The starting design is an antibody Fv set against a lipocalin-like domain-containing protein from Dysgonomonas.

Target: MKHLSCVLLVVLVISCSSDNENEPEYIDNSLLWGSWYRKDTSVDSTVYIFKTDLCTSEYWETWPTTSKVDSYSWTYKLTKDNIILNDKHERPYKLAGNKLSVFENKSTWIEYTKVE

Starting design: VH: QVQLQQSDAELVKPGASVKISCKASGYTFTDYVIHWAKQKPEQGLEWIGYILSDTGHAKYNEKFKGKATLTADKSSSTAYMQLNSLTSEDSAVYFCKRSTFSHWGQGTTLTVSS VL: DIQMTQSPASLSVSVGETVTITCRASENIYRELAWYQQKQGKSPQLLVYAADFESDGVPSRFSGSGSGTQYSLKINSLQSEDFGSYYCQHNFGRSRTFGGGTRLEIK

Predicted structure:
């Protein structure tokens, strides 16, 4: 198991706007760029790939051979507190070293590990 | 323009085998998995399994192991499902679908009758 | 394999009503769930994927929700063209089990 520094860059977006409804304050998303991995079982895994404006989820069978079985993609933007998918769907997130955690709607944090 | 074109309806006798085809076009066949489903008249959908079109490995719903055999031919961009030892319980419409969720074949009706 | 329990099995409703169909998975499926509409004699058509993402061209009266083991499809202000059958299907892991289906009939 690899250990990384617990120090994270926390980007605070301080709005000077009034209490009127405003668009979210989008922030730089480059810390998300790359591939993030979760081992589902001994024979399969899930990979999330963040590019500059596109997030792709891939499901992989890793035994008996390695193949991508399913995938789908979303556009995404990042705020201080959320990943915003397809300009509509907010998912709370945390970055801690090489770990990305995303809050599953209404219930549970799911953790992914950065892949190189 | 993604299309999955299935073979024509089949009328077969009990005990026979049948091979249903699913011809893919409009995309790179080996980039996606082909799933198969069964639907008996006035009943729900049952997932049969999927075939990894690039490697030829298949995964089956346990209920269909021994009944169904999934294969793929990369050179013709065609997936196949063979059904063995047919009985009247196998009479159904069979669908193929691409792993992206919006692309289904038109269905192939199988009638098993003596 | 992961079991999907869909309810209700059938429903008679009037145009303009709001309908909610539910699916419960036997274990966490991490929002890997799709909803399909199937009209009689046709192939199923995708309505929702990844629990709450509407497919292109799906009317805004359709919405999906849920996480963990509990998922729902909601149809607001039902239209006459919405009658037919509805299925959930999980796509978590190596299996792709369907729910038992819901037949939606116009009263």
């Amino acid at each position: 198991m690899k250990h990384l520094s617990c120090v994270l860059l926390v980007v605070l977006v301080i709005s000077c706007s009034s209490d009127n409804e405003n668009e979210p304050e989008y922030i730089d998303n480059s810390l998300l760029w790359g591939s993030w991995y979760r081992k589902d079982t001994s024979v399969d895994s899930t990979v999330y790939i963040f590019k500059t404006d596109l997030c792709t989820s891939e499901y992989w069978e890793t035994w008996p051979t390695t193949s991508k079985v399913d995938s789908y993609s979303w556009t995404y933007k990042l705020t201080k507190d959320n990943i915003i998918l397809n300009d509509k769907h907010e998912r709370p997130y945390k970055l801690a070293g090489n770990k990305l955690s995303v809050f599953e709607n209404k219930s549970t944090w799911i953790e992914y590990t950065k892949v190189e | 323009q993604v299309q999955l074109q299935q073979s024509d309806a089949e009328l077969v006798k009990p005990g026979a085998s049948v091979k249903i085809s699913c011809k893919a076009s409009g995309y790179t066949f080996t980039d996606y998995v082909i799933h198969w489903a069964k639907q008996k008249p006035e009943q729900g959908l049952e997932w049969i399994g999927y075939i990894l079109s690039d490697t030829g490995h298949a995964k089956y719903n346990e209920k269909f192991k021994g009944k169904a055999t999934l294969t793929a031919d990369k050179s013709s961009s065609t997936a196949y499902m063979q059904l063995n030892s047919l009985t009247s319980e196998d009479s159904a419409v069979y669908f193929c679908k691409r792993s992206t969720f919006s692309h289904w074949g038109q269905g192939t009706t199988l009638t098993v009758s003596s | 394999d992961i079991q999907m329990t869909q309810s209700p099995a059938s429903l008679s409703v009037s145009v303009g009503e709001t309908v909610t169909i539910t699916c419960r998975a036997s274990e966490n499926i991490y929002r890997e769930l799709a909803w399909y509409q199937q009209k009689q004699g046709k192939s199923p058509q995708l309505l929702v994927y990844a629990a709450d993402f509407e497919s292109d061209g799906v009317p805004s009266r359709f919405s999906g929700s849920g996480s963990g083991t509990q998922y729902s499809l909601k149809i607001n202000s039902l239209q006459s063209e919405d009658f037919g059958s509805y299925y959930c299907q999980h796509n978590f892991g190596r299996s792709r089990t369907f729910g038992g289906g819901t037949r939606l009939e116009i009263k």

Numbering is sequential along each chain. Binder residues carry VH or VL, and the rest are the target's.

The Fv sits mainly on strands. VH covers the stretch from Pro64 to Asp70, while VL rests on Tyr72, Trp74, Leu85 and His89 and forms salt bridges with Glu61, Asp70 and Lys88. Each mutant is compared with the incumbent, the best design so far. All structures and effects come from computational prediction, and none is measured.

## Mutant 1

Problem: What does VL Asp52Glu do in CDR-L2?

Solution: It is predicted to impair binding. VL Asp52 has a backbone hydrogen bond with His89, which a longer side chain could in principle keep. The mutant cannot be placed reliably on the target, so the cause is unclear.

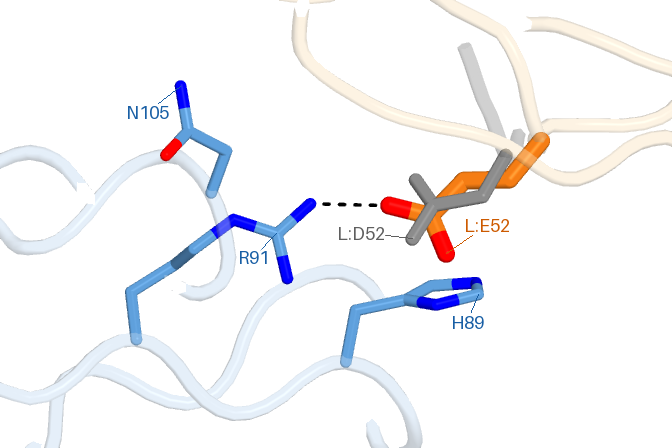
VL Asp52Glu near His89, Arg91 and Asn105, with the old side chain gray, the new one orange and target residues blue. Only one of the repeated predictions is pictured each time, with dashes for its possible hydrogen bonds; the discussion ignores those that don't recur across predictions.

## Mutant 2

Problem: How does VL Tyr30Met fare in CDR-L1?

Solution: The change is predicted to be neutral. Tyrosine grazes Glu104 and methionine grazes Asn105, so little seems at stake. VH His57 also leaves Thr65.

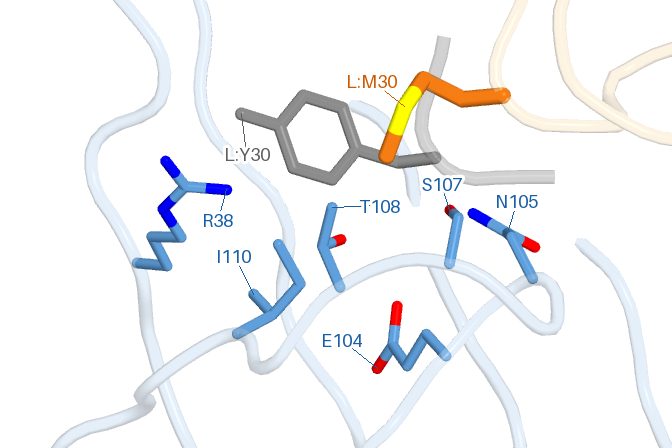
VL Tyr30Met beside Glu104 and Asn105.

## Mutant 3

Problem: What follows from VH Val33Ile in CDR-H1?

Solution: Predicted binding is essentially unchanged. Either branched hydrophobic side chain rests against Val69, and the extra carbon finds no new partner. VH Ser99 stops packing against Asp70.

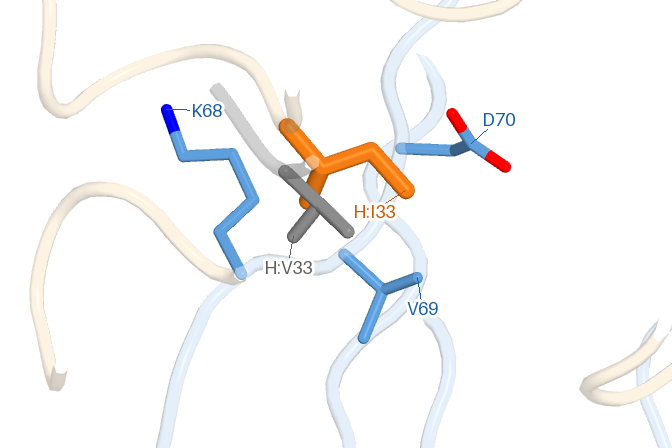
VH Val33Ile with Lys68, Val69 and Asp70.

## Mutant 4

Problem: What is the effect of the framework change VL Tyr49Leu?

Solution: It is predicted to be deleterious. The tyrosine ring lies against Tyr72, and leucine may replace that contact poorly, though the mutant's placement is too uncertain to tell.

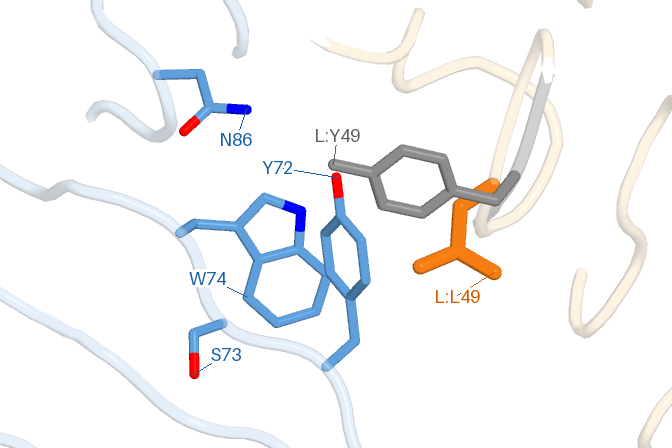
VL Tyr49Leu near Tyr72 and Trp74.

## Mutant 5

Problem: What happens with VH Leu52Asn in CDR-H2?

Solution: This is predicted to improve binding, and the mutant becomes the incumbent. Leucine merely rests on Ser67, whereas asparagine hydrogen-bonds to it and to the Thr66 backbone. An amide probably suits this polar patch better. VH Asp31 and VH His35 also gain hydrogen bonds, to Lys68 and Val69 respectively.

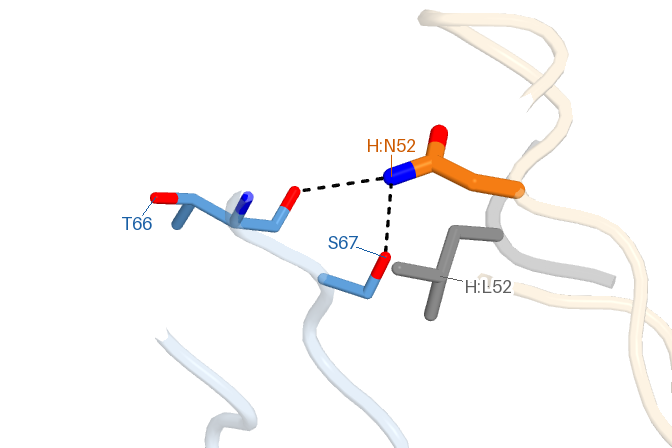
VH Leu52Asn with Thr66 and Ser67, the old binder laid onto the new pose.

## Mutant 6

Problem: How does VL Tyr30Met fare on this incumbent?

Solution: Here it is predicted to be deleterious. Tyrosine brushes Asn105, and methionine adds only glancing contact with Thr108 and Ile110. The cost may lie elsewhere, as hydrogen bonds from VH Asp31 to Lys68 and VL Tyr49 to Asn86 disappear.

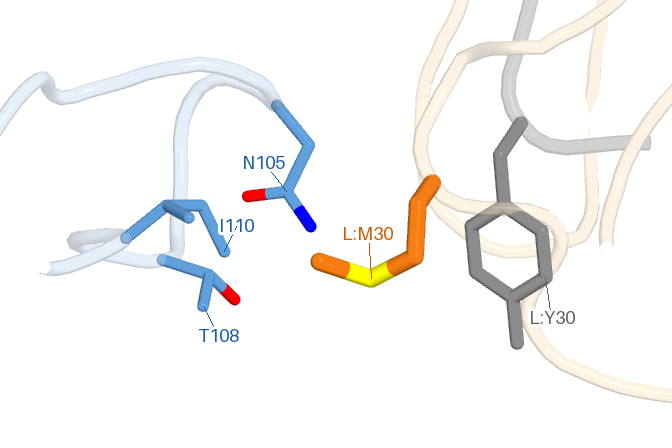
VL Tyr30Met near Asn105, Thr108 and Ile110.

## Mutant 7

Problem: What does the charge reversal VL Glu32Arg do in CDR-L1?

Solution: Its predicted effect is neutral. Glutamate hydrogen-bonds to Tyr72, while arginine bonds to Thr46 and lies against Tyr59. With some contacts lost elsewhere, the exchange appears to break even.

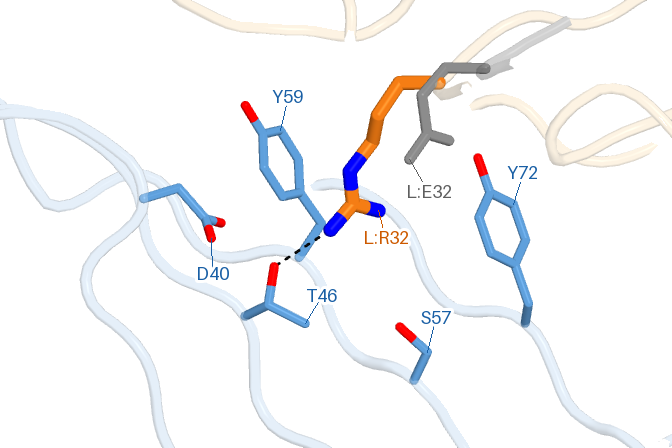
VL Glu32Arg among Thr46, Tyr59 and Tyr72.

## Mutant 8

Problem: What comes of VL Tyr49Ile?

Solution: The change is predicted to be beneficial and is carried forward. Tyrosine contacts Tyr72 and Trp74 and hydrogen-bonds to Asn86 and the Ser73 backbone. Isoleucine keeps only the Tyr72 contact, and VL Glu32 loses its bond to that residue. These losses do not explain the gain. Since leucine fared worse earlier, shape may matter more than simply being smaller.

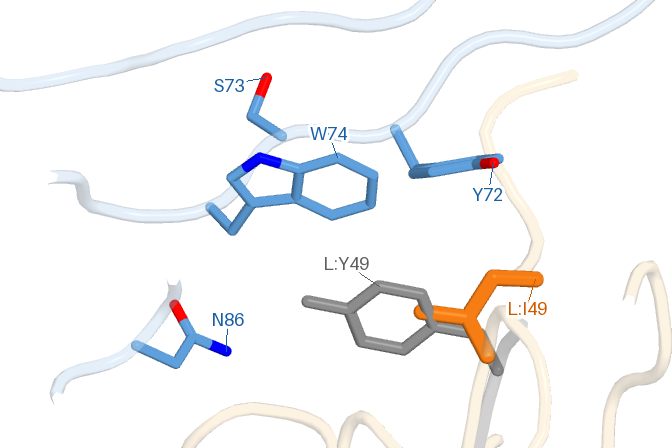
VL Tyr49Ile with Tyr72, Ser73, Trp74 and Asn86.

## Mutant 9

Problem: What results from VH Thr100His + VL Ile49Asn + VL Phe53Tyr?

Solution: The set is predicted to impair binding severely, and no reliable pose emerges. VH Thr100 only skims Ser71, but VL Ile49 meets Tyr72 and VL Phe53 nestles among Trp74, Leu85, His89 and Arg91. Added polarity may disturb this largely hydrophobic patch, though no single change can be blamed.

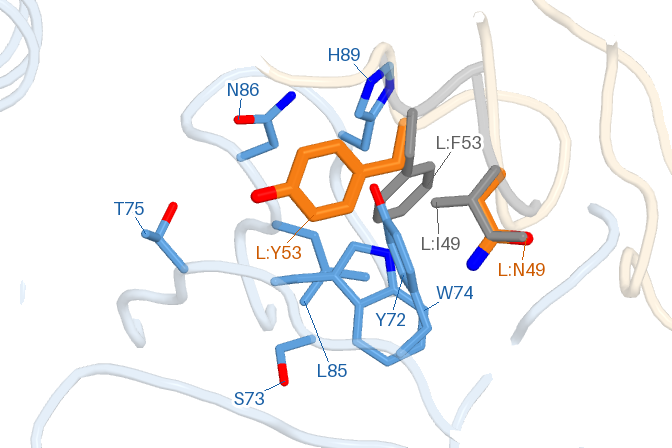
VL Ile49Asn and VL Phe53Tyr near Tyr72, Trp74, Leu85 and His89.

## Mutant 10

Problem: How does VL Tyr30Met + VL Ala50Val compare?

Solution: The pair is predicted to improve binding and gives the new incumbent. Faint contacts become close ones, methionine with Asn105 and valine with Tyr72 and Trp74. VL Glu32 regains its bond to Tyr72, and VL Asp52 forms a salt bridge with Lys106. Snugger packing may help, but neither change is tested alone on this background.

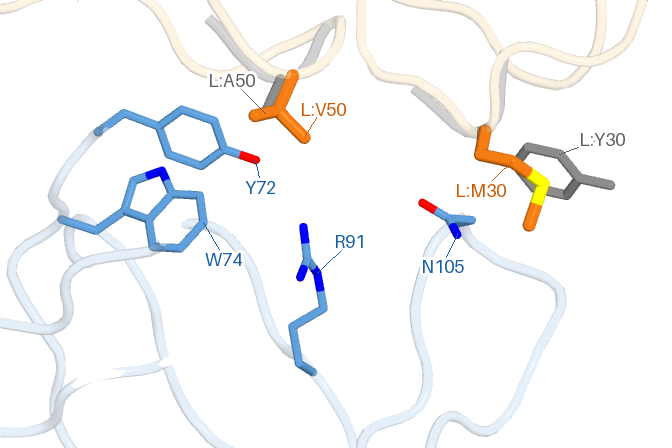
VL Tyr30Met and VL Ala50Val with Tyr72, Trp74 and Asn105.

## Mutant 11

Problem: What does VL Arg31Met + VL Val50Ala + VL Asp52Glu do?

Solution: Together they are predicted to be beneficial, and all are carried forward. Methionine keeps arginine's contacts with Asn105 and Lys106 without placing a positive charge beside that lysine. Glutamate retains aspartate's links to His89 and Lys106, adding another hydrogen bond to His89 and a salt bridge with Arg91. Alanine keeps Tyr72 but gives up Trp74.

Better charge matching is a plausible reason, though credit cannot be divided. VL Asp52Glu alone was unfavorable in the starting design, so its value seems to depend on context.

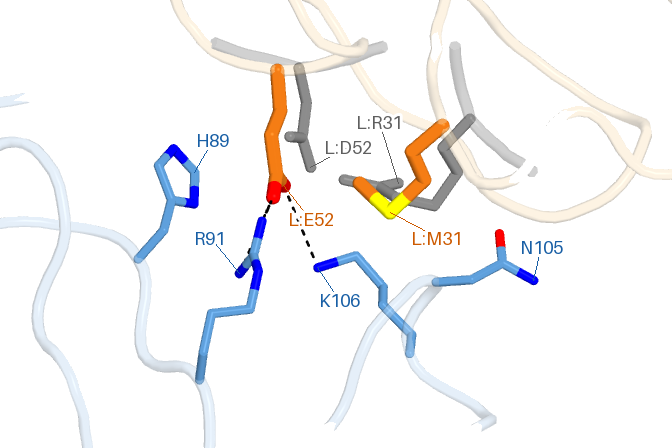
VL Arg31Met and VL Asp52Glu with His89, Arg91, Asn105 and Lys106.

## Mutant 12

Problem: What follows from VL Ile49Leu + VL Gly93Ser?

Solution: This is predicted to be strongly deleterious. Leucine still meets Tyr72, but serine loses the backbone hydrogen bond that glycine makes with Tyr59 from CDR-L3. VH His35 also loses its bond to Asp70. Either change could be responsible.

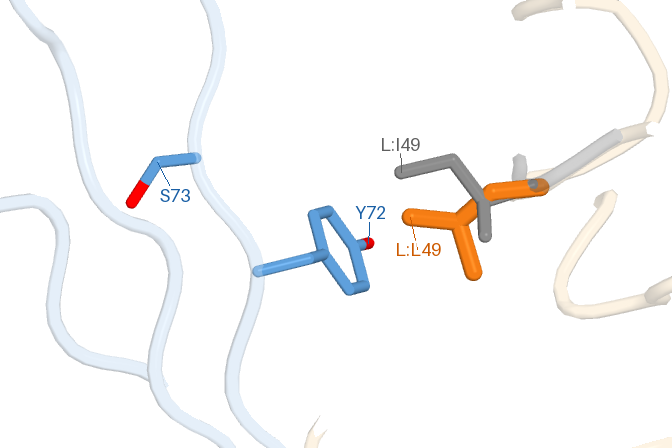
VL Ile49Leu beside Tyr72 and Ser73.

## Mutant 13

Problem: How does VH Tyr50Thr + VL Glu52Asn + VL Phe53Val fare?

Solution: Predicted binding is greatly impaired, and the model finds no dependable placement. In the incumbent, VH Tyr50 spans Glu61, Ser67 and Val69, VL Glu52 pairs with Arg91 and Lys106, and VL Phe53 covers Trp74 and Leu85. Removing two rings and a charge probably strips too much support.

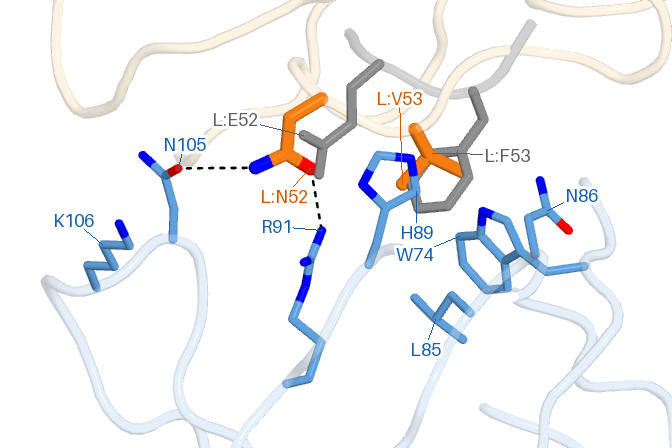
VL Glu52Asn and VL Phe53Val near Trp74, Leu85, Arg91 and Lys106.

## Mutant 14

Problem: What happens with VL Gly93Ile + VL Arg96His in CDR-L3?

Solution: The pair is predicted to impair binding sharply. Glycine's bond to Tyr59 and arginine's salt bridge with Asp70 vanish, and neither replacement finds a lasting partner. The Fv shifts, and VH His35 lets go of Val69 and Asp70. Isoleucine may crowd the loop, while histidine is shorter than arginine and mostly uncharged.

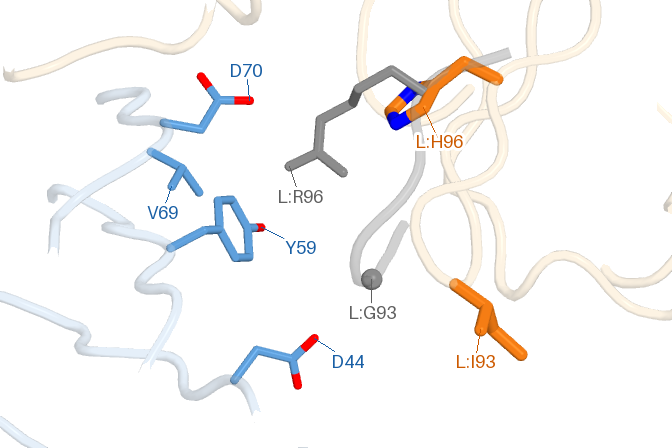
VL Gly93Ile and VL Arg96His near Tyr59 and Asp70.

## Mutant 15

Problem: What comes of VH Asp31Asn + VL Glu52Ser + VL Gly93Ser?

Solution: The combination is predicted to be highly deleterious. VH position 31 only brushes Lys68 either way, and VL Ser93 keeps the Tyr59 bond this time. VL Ser52 hydrogen-bonds to His89 and Arg91 but cannot form glutamate's salt bridges. The pose moves, parting VH Asn52 from Thr66 and VH Lys59 from Glu61. Lost charge pairing may contribute, but it is not isolated.

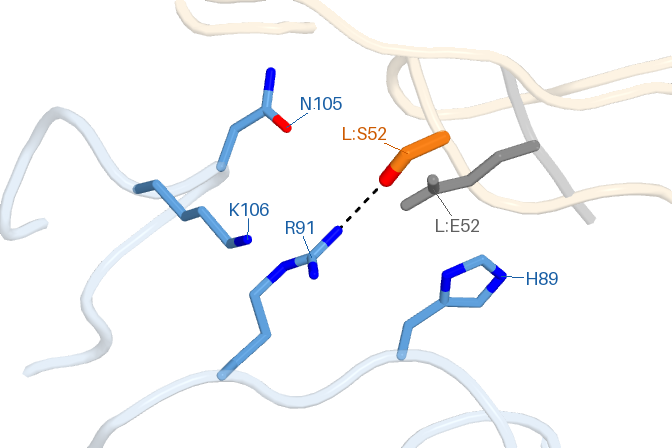
VL Glu52Ser with His89, Arg91 and Lys106.

## Mutant 16

Problem: What is the effect of VH Phe101Pro in CDR-H3?

Solution: This single change is predicted to impair binding severely. Phenylalanine lies against Asp70 and Tyr72, whereas proline holds no stable contact. VH Thr100 picks up both partners, but VH His35 loses its bonds to Val69 and Asp70. Proline removes the aromatic ring and probably reshapes the loop too.

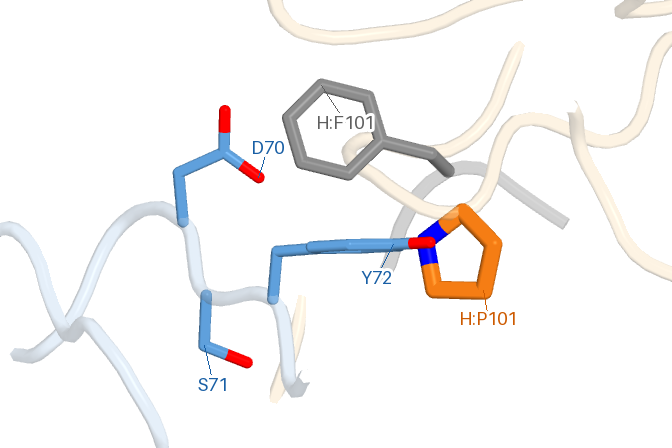
VH Phe101Pro beside Asp70, Ser71 and Tyr72.

## Mutant 17

Problem: What does VH Val33Ile + VH Asn52His + VH Ser99Asp do?

Solution: It is predicted to be deleterious. Isoleucine stays on Val69, and histidine keeps asparagine's bond to Ser67 while trading Thr66 for Glu61. Aspartate loses serine's backbone bond with Ser71 and only grazes Val69, and VH His35 again loses its bonds. A negative charge near Asp70 may be unwelcome, though the changes cannot be separated.

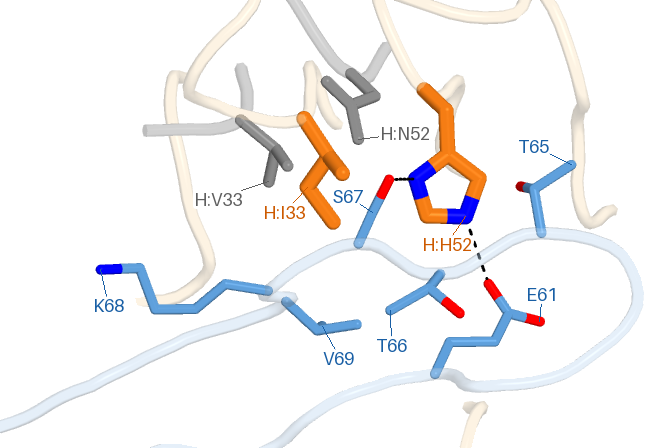
VH Val33Ile and VH Asn52His with Glu61, Thr66, Ser67 and Val69.

## What the target wants

The best design overall is mutant 11, which differs from the start by VH Leu52Asn + VL Tyr30Met + VL Arg31Met + VL Tyr49Ile + VL Asp52Glu. It is predicted to bind far better, with a confidently modelled interface.

Final design: VH: QVQLQQSDAELVKPGASVKISCKASGYTFTDYVIHWAKQKPEQGLEWIGYINSDTGHAKYNEKFKGKATLTADKSSSTAYMQLNSLTSEDSAVYFCKRSTFSHWGQGTTLTVSS VL: DIQMTQSPASLSVSVGETVTITCRASENIMMELAWYQQKQGKSPQLLVIAAEFESDGVPSRFSGSGSGTQYSLKINSLQSEDFGSYYCQHNFGRSRTFGGGTRLEIK

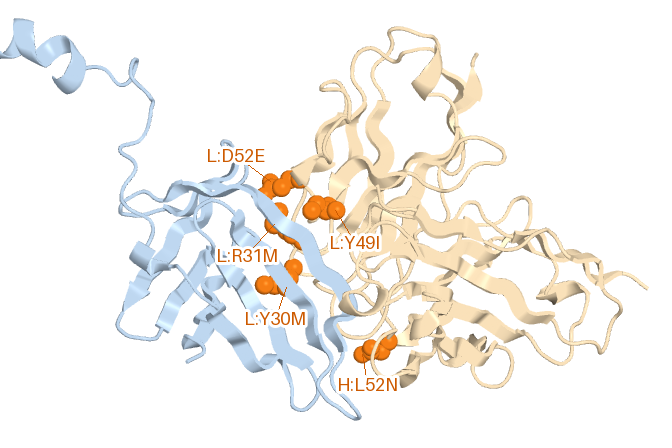
The final complex, with the target pale blue, the binder pale orange and side chains that differ from the start as orange spheres.

Along the stretch from Thr66 to Tyr72, the predictions favor an amide at VH 52, valine or isoleucine at VH 33, and phenylalanine at VH 101. Isoleucine at VL 49 is preferred against Tyr72. These preferences have support from single changes.

Evidence from combined changes favors keeping VH Tyr50 over Val69, VH Ser99 against Ser71, VL Phe53 on Trp74 and Leu85, and VL Gly93 beside Tyr59. It also suggests matching charges, with VL Arg96 facing Asp70 and VL Glu52 facing Arg91 and Lys106, alongside uncharged methionines at VL 30 and 31.

The predictions argue against proline at VH 101, leucine at VL 49, and combinations that enlarge VL Gly93 or remove these rings and salt bridges. Mutants that break the bonds of VH His35 to Val69 or Asp70 also consistently fare worse.